Researcher: The target is a thioesterase superfamily protein from Parafrankia sp. EUN1f.

Target sequence: MTLVASPIATNPNGAVHGGVVSALIDHAMGTTAMTVMTARAAPVTATLNIDYLAPAVPPLTLRTTVLRHSQALVFMQTHVRSGERLVDVGTGTFVPRADYLLDPTEATDDLPAYYFAPRRFGD

Starting minibinder sequence: SMNKKLDELIGIGDRLLEGSKKERLKAAKELKKFSLKQVKKIKSKKDRKRFKKLVKKRAKIVLKEIKKNGKPKEKNAFAFINVGQRAVLLQ

The two are predicted to dock like this:
């Protein structure tokens, strides 16, 4: 799945803040996870790792692919490009949750420090 | 191939998350063995050392929780699976 975004939240050099790019990746992955889920459920972020490789100057193209999926797990990767330049790579594990459709604001799990994903509740 | 490794990983992950106590114990031991095998293939010596330590730490936590409670806390199962996934992708 491909997402094109031009966020206005940039630093003085015209690059999108890393946290904003992380939120875009999380959103793109959640939307992509729904395409392979066979039940009515919310795609819930279990882990998200992001490598920030270069300044993310908009417009950004987010290309998300499902690496593998099962009934319990969806493994995904997102490549973020500014023009032709790869600026971010995200790796995510999403979990289908039937009961999460109504309240994504429940207490966030305390994921370990070696996961550098933003703790955002996406749709 | 990478696809075969990810297929093996996701299957182990499913059994860790959804199996009986006996199946979860077996899956956690399988995940540890699988992950250490993948870590040996990481090109960076620094990353090999770091991920070997992470695999052992995550396996210990998950095995202890299954033995005591019949199942791991989900966050710790996901963290363990993620370390295995990262070891595959870093090769």
């Amino acid at each position: 799945m491909t997402l094109v975004a031009s966020p206005i939240a940039t630093n003085p050099n015209g690059a999108v803040h890393g946290g904003v790019v992380s939120a875009l990746i999380d959103h793109a992955m959640g939307t992509t996870a729904m395409t392979v889920m066979t039940a009515r459920a919310a795609p819930v972020t279990a882990t998200l790792n992001i490598d920030y490789l270069a300044p993310a100057v908009p417009p950004l193209t987010l290309r998300t692919t499902v690496l593998r999926h099962s009934q319990a797990l969806v493994f995904m990767q997102t490549h973020v490009r500014s023009g032709e330049r790869l600026v971010d790579v995200g790796t995510g594990t999403f979990v289908p949750r039937a009961d999460y459709l109504l309240d994504p604001t429940e207490a966030t799990d305390d994921l370990p420090a070696y996961y550098f994903a933003p703790r955002r509740f996406g749709d | 191939s990478m696809n075969k490794k990810l297929d093996e990983l996701i299957g182990i992950g499913d059994r860790l998350l959804e199996g009986s106590k006996k199946e979860r114990l077996k899956a956690a031991k399988e995940l540890k063995k699988f992950s250490l095998k993948q870590v040996k293939k990481i090109k960076s010596k620094k990353d090999r050392k770091r991920f070997k330590k992470l695999v052992k730490k995550r396996a210990k936590i998950v095995l202890k929780e299954i033995k005591k409670n019949g199942k791991p806390k989900e966050k710790n199962a996901f963290a363990f699976i993620n370390v295995g996934q990262r070891a595959v992708l870093l090769q």

Modeller: Every structure here, and every gain, loss or lack of change, is a computed estimate rather than a measurement.

Researcher: The first trial, E74F, replaces the binder's Glu74, which forms a salt bridge from helix 4 to target Arg97. Does it weaken or strengthen the predicted grip?

Modeller: It weakens it greatly, and no reliable bound arrangement emerges. Phenylalanine cannot supply the negative charge that probably helps position this helix.

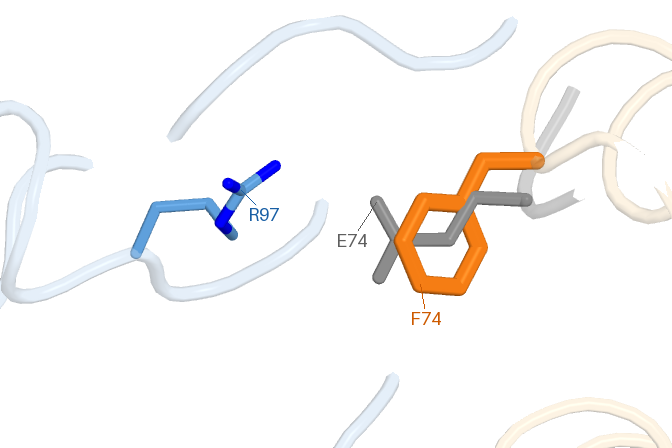
E74F beside target Arg97, with the old side chain gray, the new one orange and target residues blue. Dashes in these pictures mark polar contacts in a single prediction; the text goes by what most predictions agree on, which may be fewer bonds.

Researcher: Binder Arg86, also on helix 4, rests against target Asn49. Does R86N favour or disfavour modelled binding?

Modeller: It strongly disfavours it, leaving the binder's placement uncertain. Asparagine may be too short to reach that target strand.

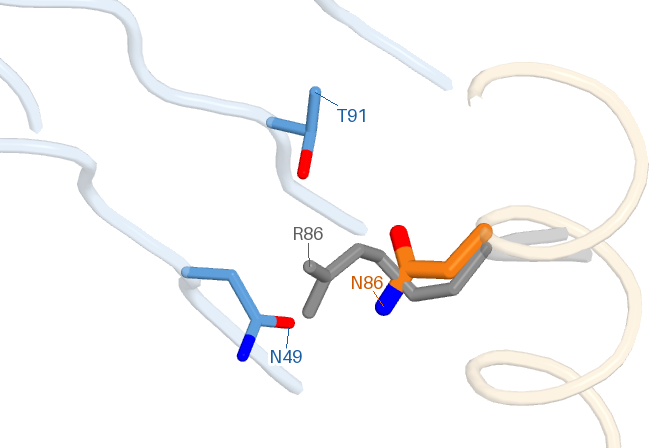
R86N with target Asn49 and Thr91.

Researcher: On helix 1, binder Asp14 hydrogen-bonds to Ser70 in a target loop. Does D14Y push predicted affinity up or down?

Modeller: Far down, with no dependable pose. A bulky ring probably cannot reproduce the small carboxylate's hydrogen bond.

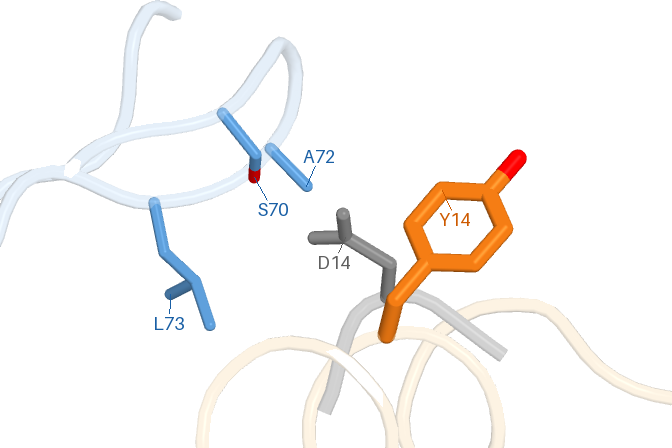
D14Y with target Ser70, Ala72 and Leu73.

Researcher: R86M again replaces the arginine lying against target Asn49. Is it predicted to be affinity-enhancing, affinity-reducing or neutral?

Modeller: Strongly affinity-reducing, and the complex is poorly defined. Methionine is long and flexible, so arginine's charged, hydrogen-bonding tip seems to matter beyond reach alone.

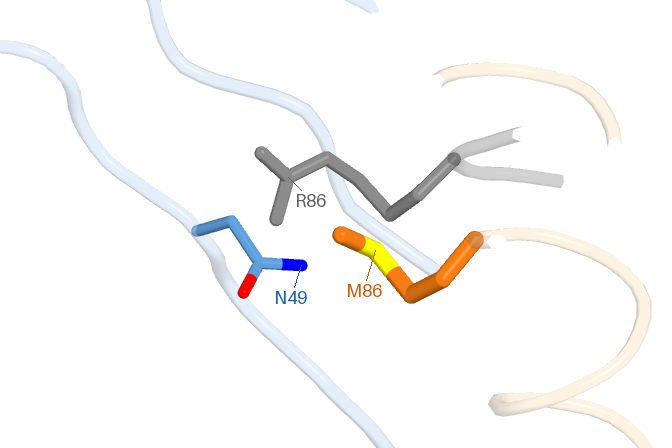
R86M with target Asn49.

Researcher: E74S removes the carboxylate paired with target Arg97. Is the modelled grip weaker or stronger?

Modeller: Weaker, again without a trustworthy pose. A small polar residue and a large aromatic one both fall short, which points to the missing charge.

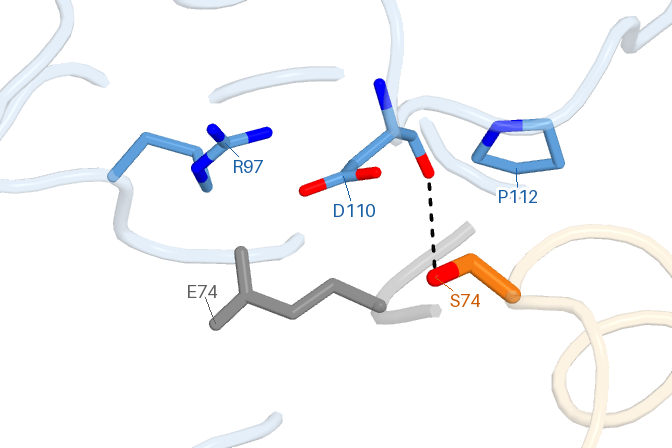
E74S with target Arg97, Asp110 and Pro112.

Researcher: Binder Leu89, late in helix 4, sits against target Leu67. Does L89A favour predicted binding?

Modeller: It heavily disfavours it, and the binder has no clear placement. Alanine's methyl group is probably too small to maintain this hydrophobic contact.

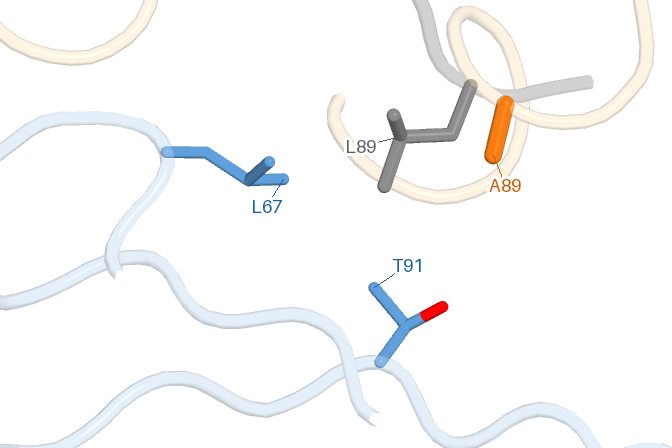
L89A with target Leu67 and Thr91.

Researcher: Binder Gln85 on helix 4 contacts target Phe75 and Thr91 and hydrogen-bonds to Thr93. Which way does Q85A move computed affinity?

Modeller: Sharply down, with no convincing complex. Shortening the side chain likely leaves a hollow over the target's sheet.

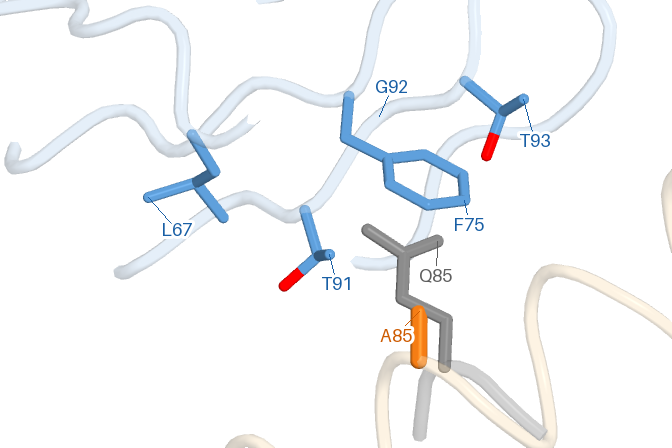
Q85A with target Phe75, Thr91 and Thr93.

Researcher: The parent is still the starting design. Its Asn82, on helix 4, leans on target Thr47 and hydrogen-bonds to both Thr47 and Asn49. How would you categorise N82H?

Modeller: As affinity-enhancing in the prediction, so this becomes the parent. His82 keeps the Thr47 contacts, gives up the Asn49 bond and meets target Thr91. Binder Arg86 now hydrogen-bonds to Asn49, and binder Gln85 to the backbone of target Gly92. The ring plausibly adds packing surface while staying polar enough for these threonines.

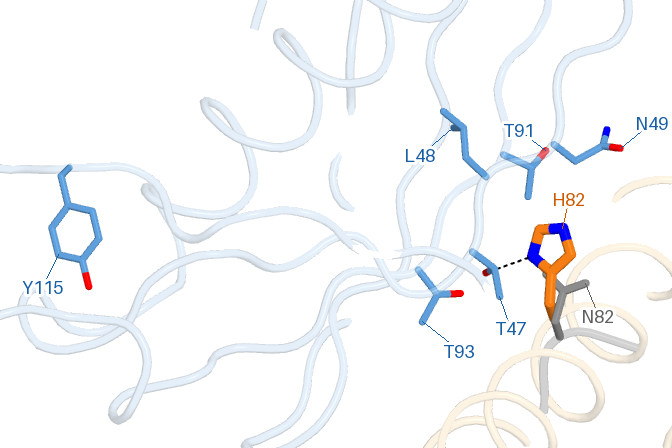
N82H with target Thr47, Asn49, Thr91 and Thr93.

Researcher: On that parent, L89V shortens the leucine touching target Leu67. Does the predicted hold loosen or tighten?

Modeller: It loosens, so leucine stays. Val89 only grazes target Leu67 and Gln77. Binder Leu6 and Ile81 gain contacts with target Phe75 and Leu73 respectively, and His82 bonds to target Thr93, but in this parent these apparently do not repay the lost packing.

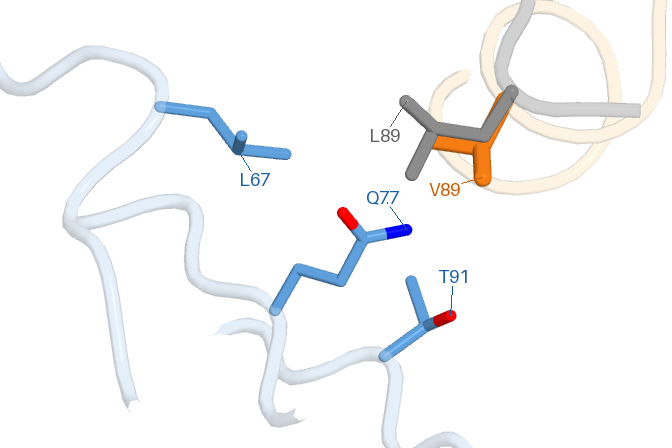
L89V with target Leu67, Gln77 and Thr91.

Researcher: Next is I10M/I81Y/R86L. Binder Ile10 on helix 1 touches target Arg68, His69, Ser70, Leu73 and Phe75, and binder Ile81 on helix 4 also meets Phe75. Arg86 contacts target Asn49 and Thr91, hydrogen-bonding to the former, and forms a salt bridge with target Asp51. Is modelled binding favoured?

Modeller: It is strongly disfavoured, with no reliable pose. Losing the arginine could suffice, given its earlier replacements, but crowding near Phe75 may contribute. The substitutions' effects cannot be separated.

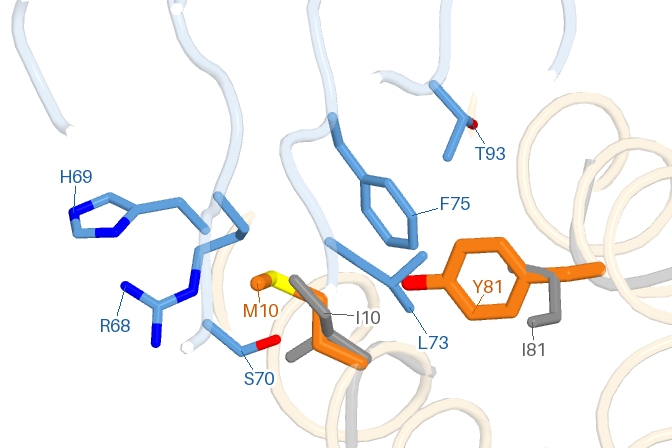
I10M and I81Y laid onto the parent's pose, with target Arg68, Leu73 and Phe75.

Researcher: Binder Leu6 on helix 1 lies against target Leu67 and Arg68. Does L6E raise or lower expected affinity?

Modeller: It lowers it greatly, and the docking becomes uncertain. Despite the nearby arginine, this spot seems to need nonpolar packing, and burying a carboxylate is costly.

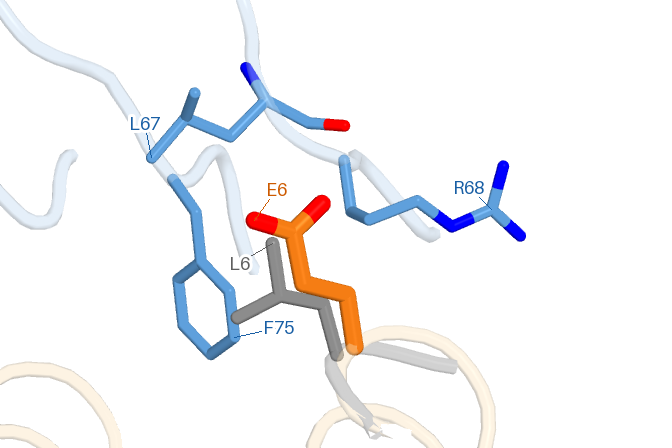
L6E laid onto the parent's pose, with target Leu67, Arg68 and Phe75.

Researcher: Binder Ala79 on helix 4 just brushes target Thr47. Is A79N enhancing, reducing or neutral for predicted affinity?

Modeller: About neutral, and the parent stays. Asn79 makes the same glancing contact, apparently adding nothing useful.

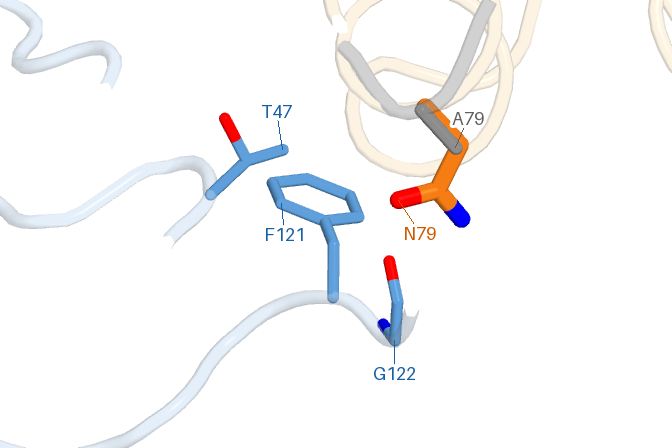
A79N with target Thr47, Phe121 and Gly122.

Researcher: Q85L replaces the glutamine that touches target Phe75 and Thr91 and hydrogen-bonds to Thr93 and the Gly92 backbone. Does it weaken or strengthen the computed grip?

Modeller: It strengthens it greatly and is carried forward. Leu85 keeps the packing against Phe75 and Thr91 without either hydrogen bond. Together with the alanine result, this suggests a site that rewards nonpolar bulk. Glutamine's bonds may scarcely have repaid the cost of stripping water from its amide.

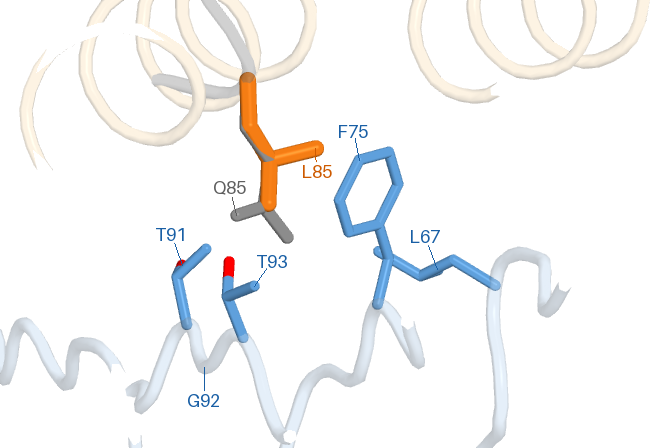
Q85L, with the old binder laid onto the new pose, near target Phe75, Thr91, Gly92 and Thr93.

Researcher: In D47L/H82N/L85Q, the binder's Asp47 on helix 3 has no lasting target contact. Its His82 engages target Thr47 and Thr91, and its Leu85 meets Phe75 and Thr91. Does the combination favour predicted binding?

Modeller: It strongly disfavours it, leaving no well-defined complex. Reversing two helpful substitutions is the likely cause, though D47L's share is unknown.

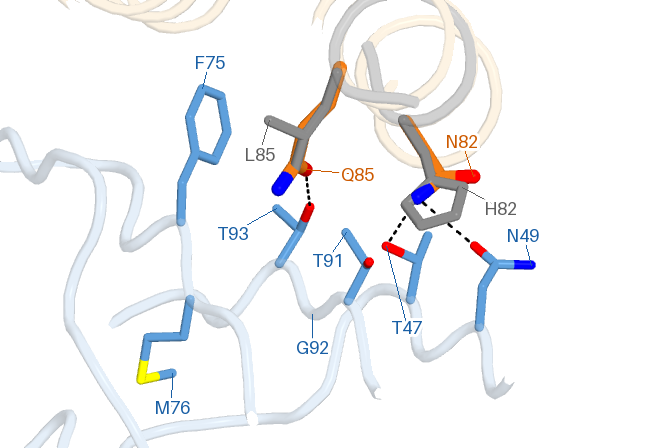
L85Q and H82N with target Thr47, Asn49, Phe75 and Thr91.

Researcher: Binder Arg86 still engages target Asn49, Asp51 and Thr91. Does R86V send modelled affinity up or down?

Modeller: Far down. Val86 makes no persistent contact with the target. Like the other replacements here, it lacks arginine's combination of reach and charge, which probably explains the loss.

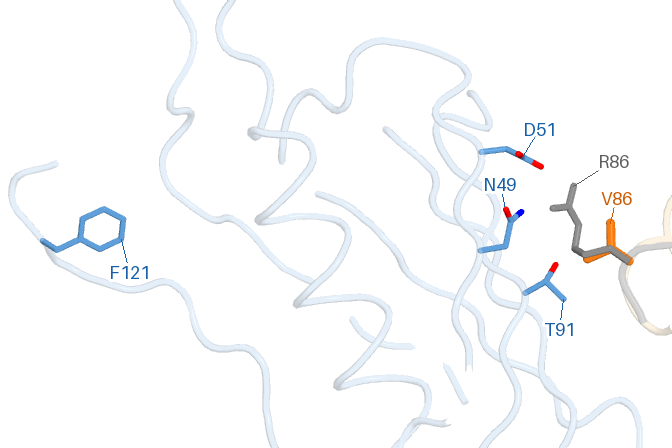
R86V with target Asn49, Asp51 and Thr91.

Researcher: Consider N3E/I10V/E74Q. Binder Asn3 on helix 1 touches target Arg68, Ile10 spans target Arg68 to Ser70 plus Leu73 and Phe75, and Glu74 pairs with target Arg97. Which category does the prediction give?

Modeller: Affinity-reducing. Glu3 and Gln74 have no stable target partners, and Val10 loses His69 and Leu73. Both the thinner packing and the missing salt bridge could contribute, but this trial isolates neither.

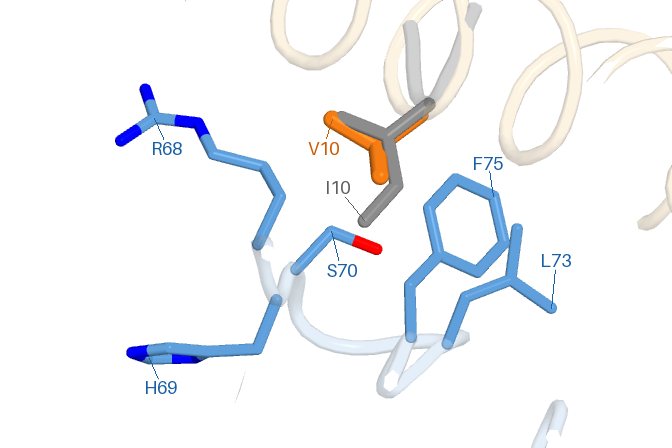
I10V with target Arg68, His69, Ser70, Leu73 and Phe75.

Researcher: In K4E/F78Y/L90K, binder Phe78 on helix 4 rests on target Ala46 and Val95, while Lys4 on helix 1 and Leu90 on helix 4 make no consistent contact. Is the predicted grip weaker or stronger?

Modeller: Stronger, and all three join the parent. Tyr78 keeps both contacts and adds target Leu73, Lys90 forms a salt bridge with target Asp51, and Glu4 stays unengaged. Binder His82 now touches target Gly92 and trades its Thr47 hydrogen bond for one to Thr93, while Arg86 leaves target Thr91. The new charge pair and broader aromatic contact are plausible reasons, though no single substitution can be credited.

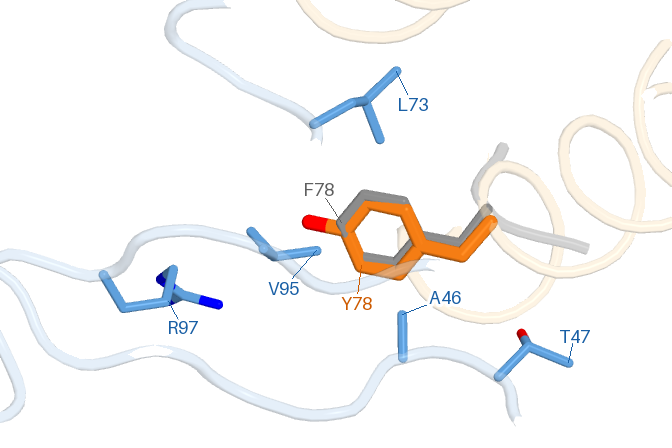
F78Y with target Ala46, Leu73 and Val95.

Researcher: In this parent, Leu89 contacts target Leu67 and Thr91. Does L89V favour or disfavour computed binding here?

Modeller: Essentially neither, so leucine stays. Val89 only skims target Leu67, Gln77 and Thr91. The contacts do not explain why valine is tolerated now, although the neighbouring Lys90 salt bridge might help secure this end of the helix.

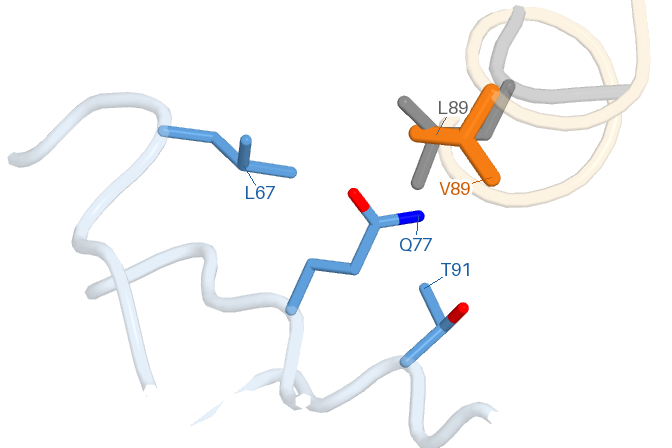
L89V with target Leu67, Gln77 and Thr91.

Researcher: A79E puts a charge where alanine lightly touches target Thr47. Does expected affinity rise or fall?

Modeller: Neither, it seems, and the parent is kept. Glu79 also only brushes Thr47, consistent with a peripheral position.

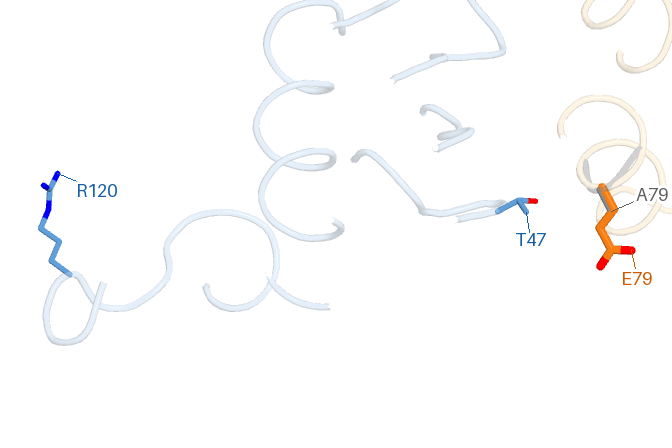
A79E with target Thr47 and Arg120.

Researcher: Which design is best overall?

Modeller: The one carrying K4E/F78Y/N82H/Q85L/L90K. It is predicted to bind far better than the start, with a confidently modelled interface.

Final sequence: SMNEKLDELIGIGDRLLEGSKKERLKAAKELKKFSLKQVKKIKSKKDRKRFKKLVKKRAKIVLKEIKKNGKPKEKNAYAFIHVGLRAVLKQ

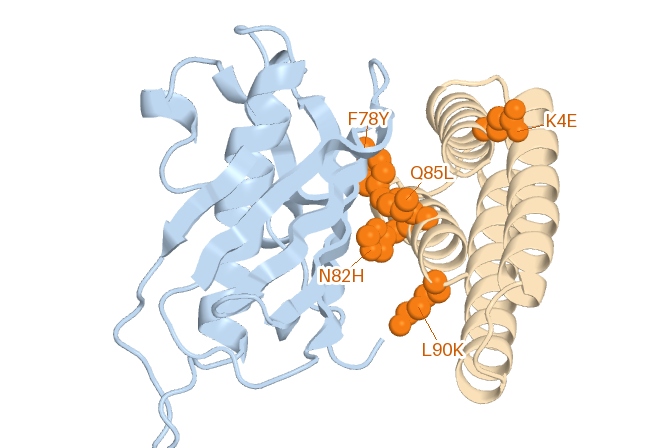
The final complex, with the target pale blue, the binder pale orange and side chains that differ from the start as orange spheres.

Researcher: What does this target want from a binder?

Modeller: The predictions favour two helices covering the target's Leu67, Leu73 and Phe75 with hydrophobic side chains. Helix 1 supplies Leu6, Leu9, Ile10 and Leu17, and helix 4 supplies Ile81, Leu85 and Leu89. Leucine at 85 gives the clearest single gain. At 82 they favour histidine, which both packs and hydrogen-bonds among the target's threonines, and the best design keeps an aromatic ring at 78 over target Ala46 and Val95.

Around that core they favour matched polar partners: binder Asp14 with target Ser70, Glu74 with Arg97, and Arg86 with Asn49. Binder Asp7 and Lys90 add salt bridges to target Arg68 and Asp51 respectively, though neither is tested alone.

They argue against replacing Arg86, removing the acid at 74, putting tyrosine at 14 or glutamate at 6, and cutting 85 or 89 down to alanine. Valine at 89 is at best tolerated, while position 79 accepts asparagine or glutamate without benefit.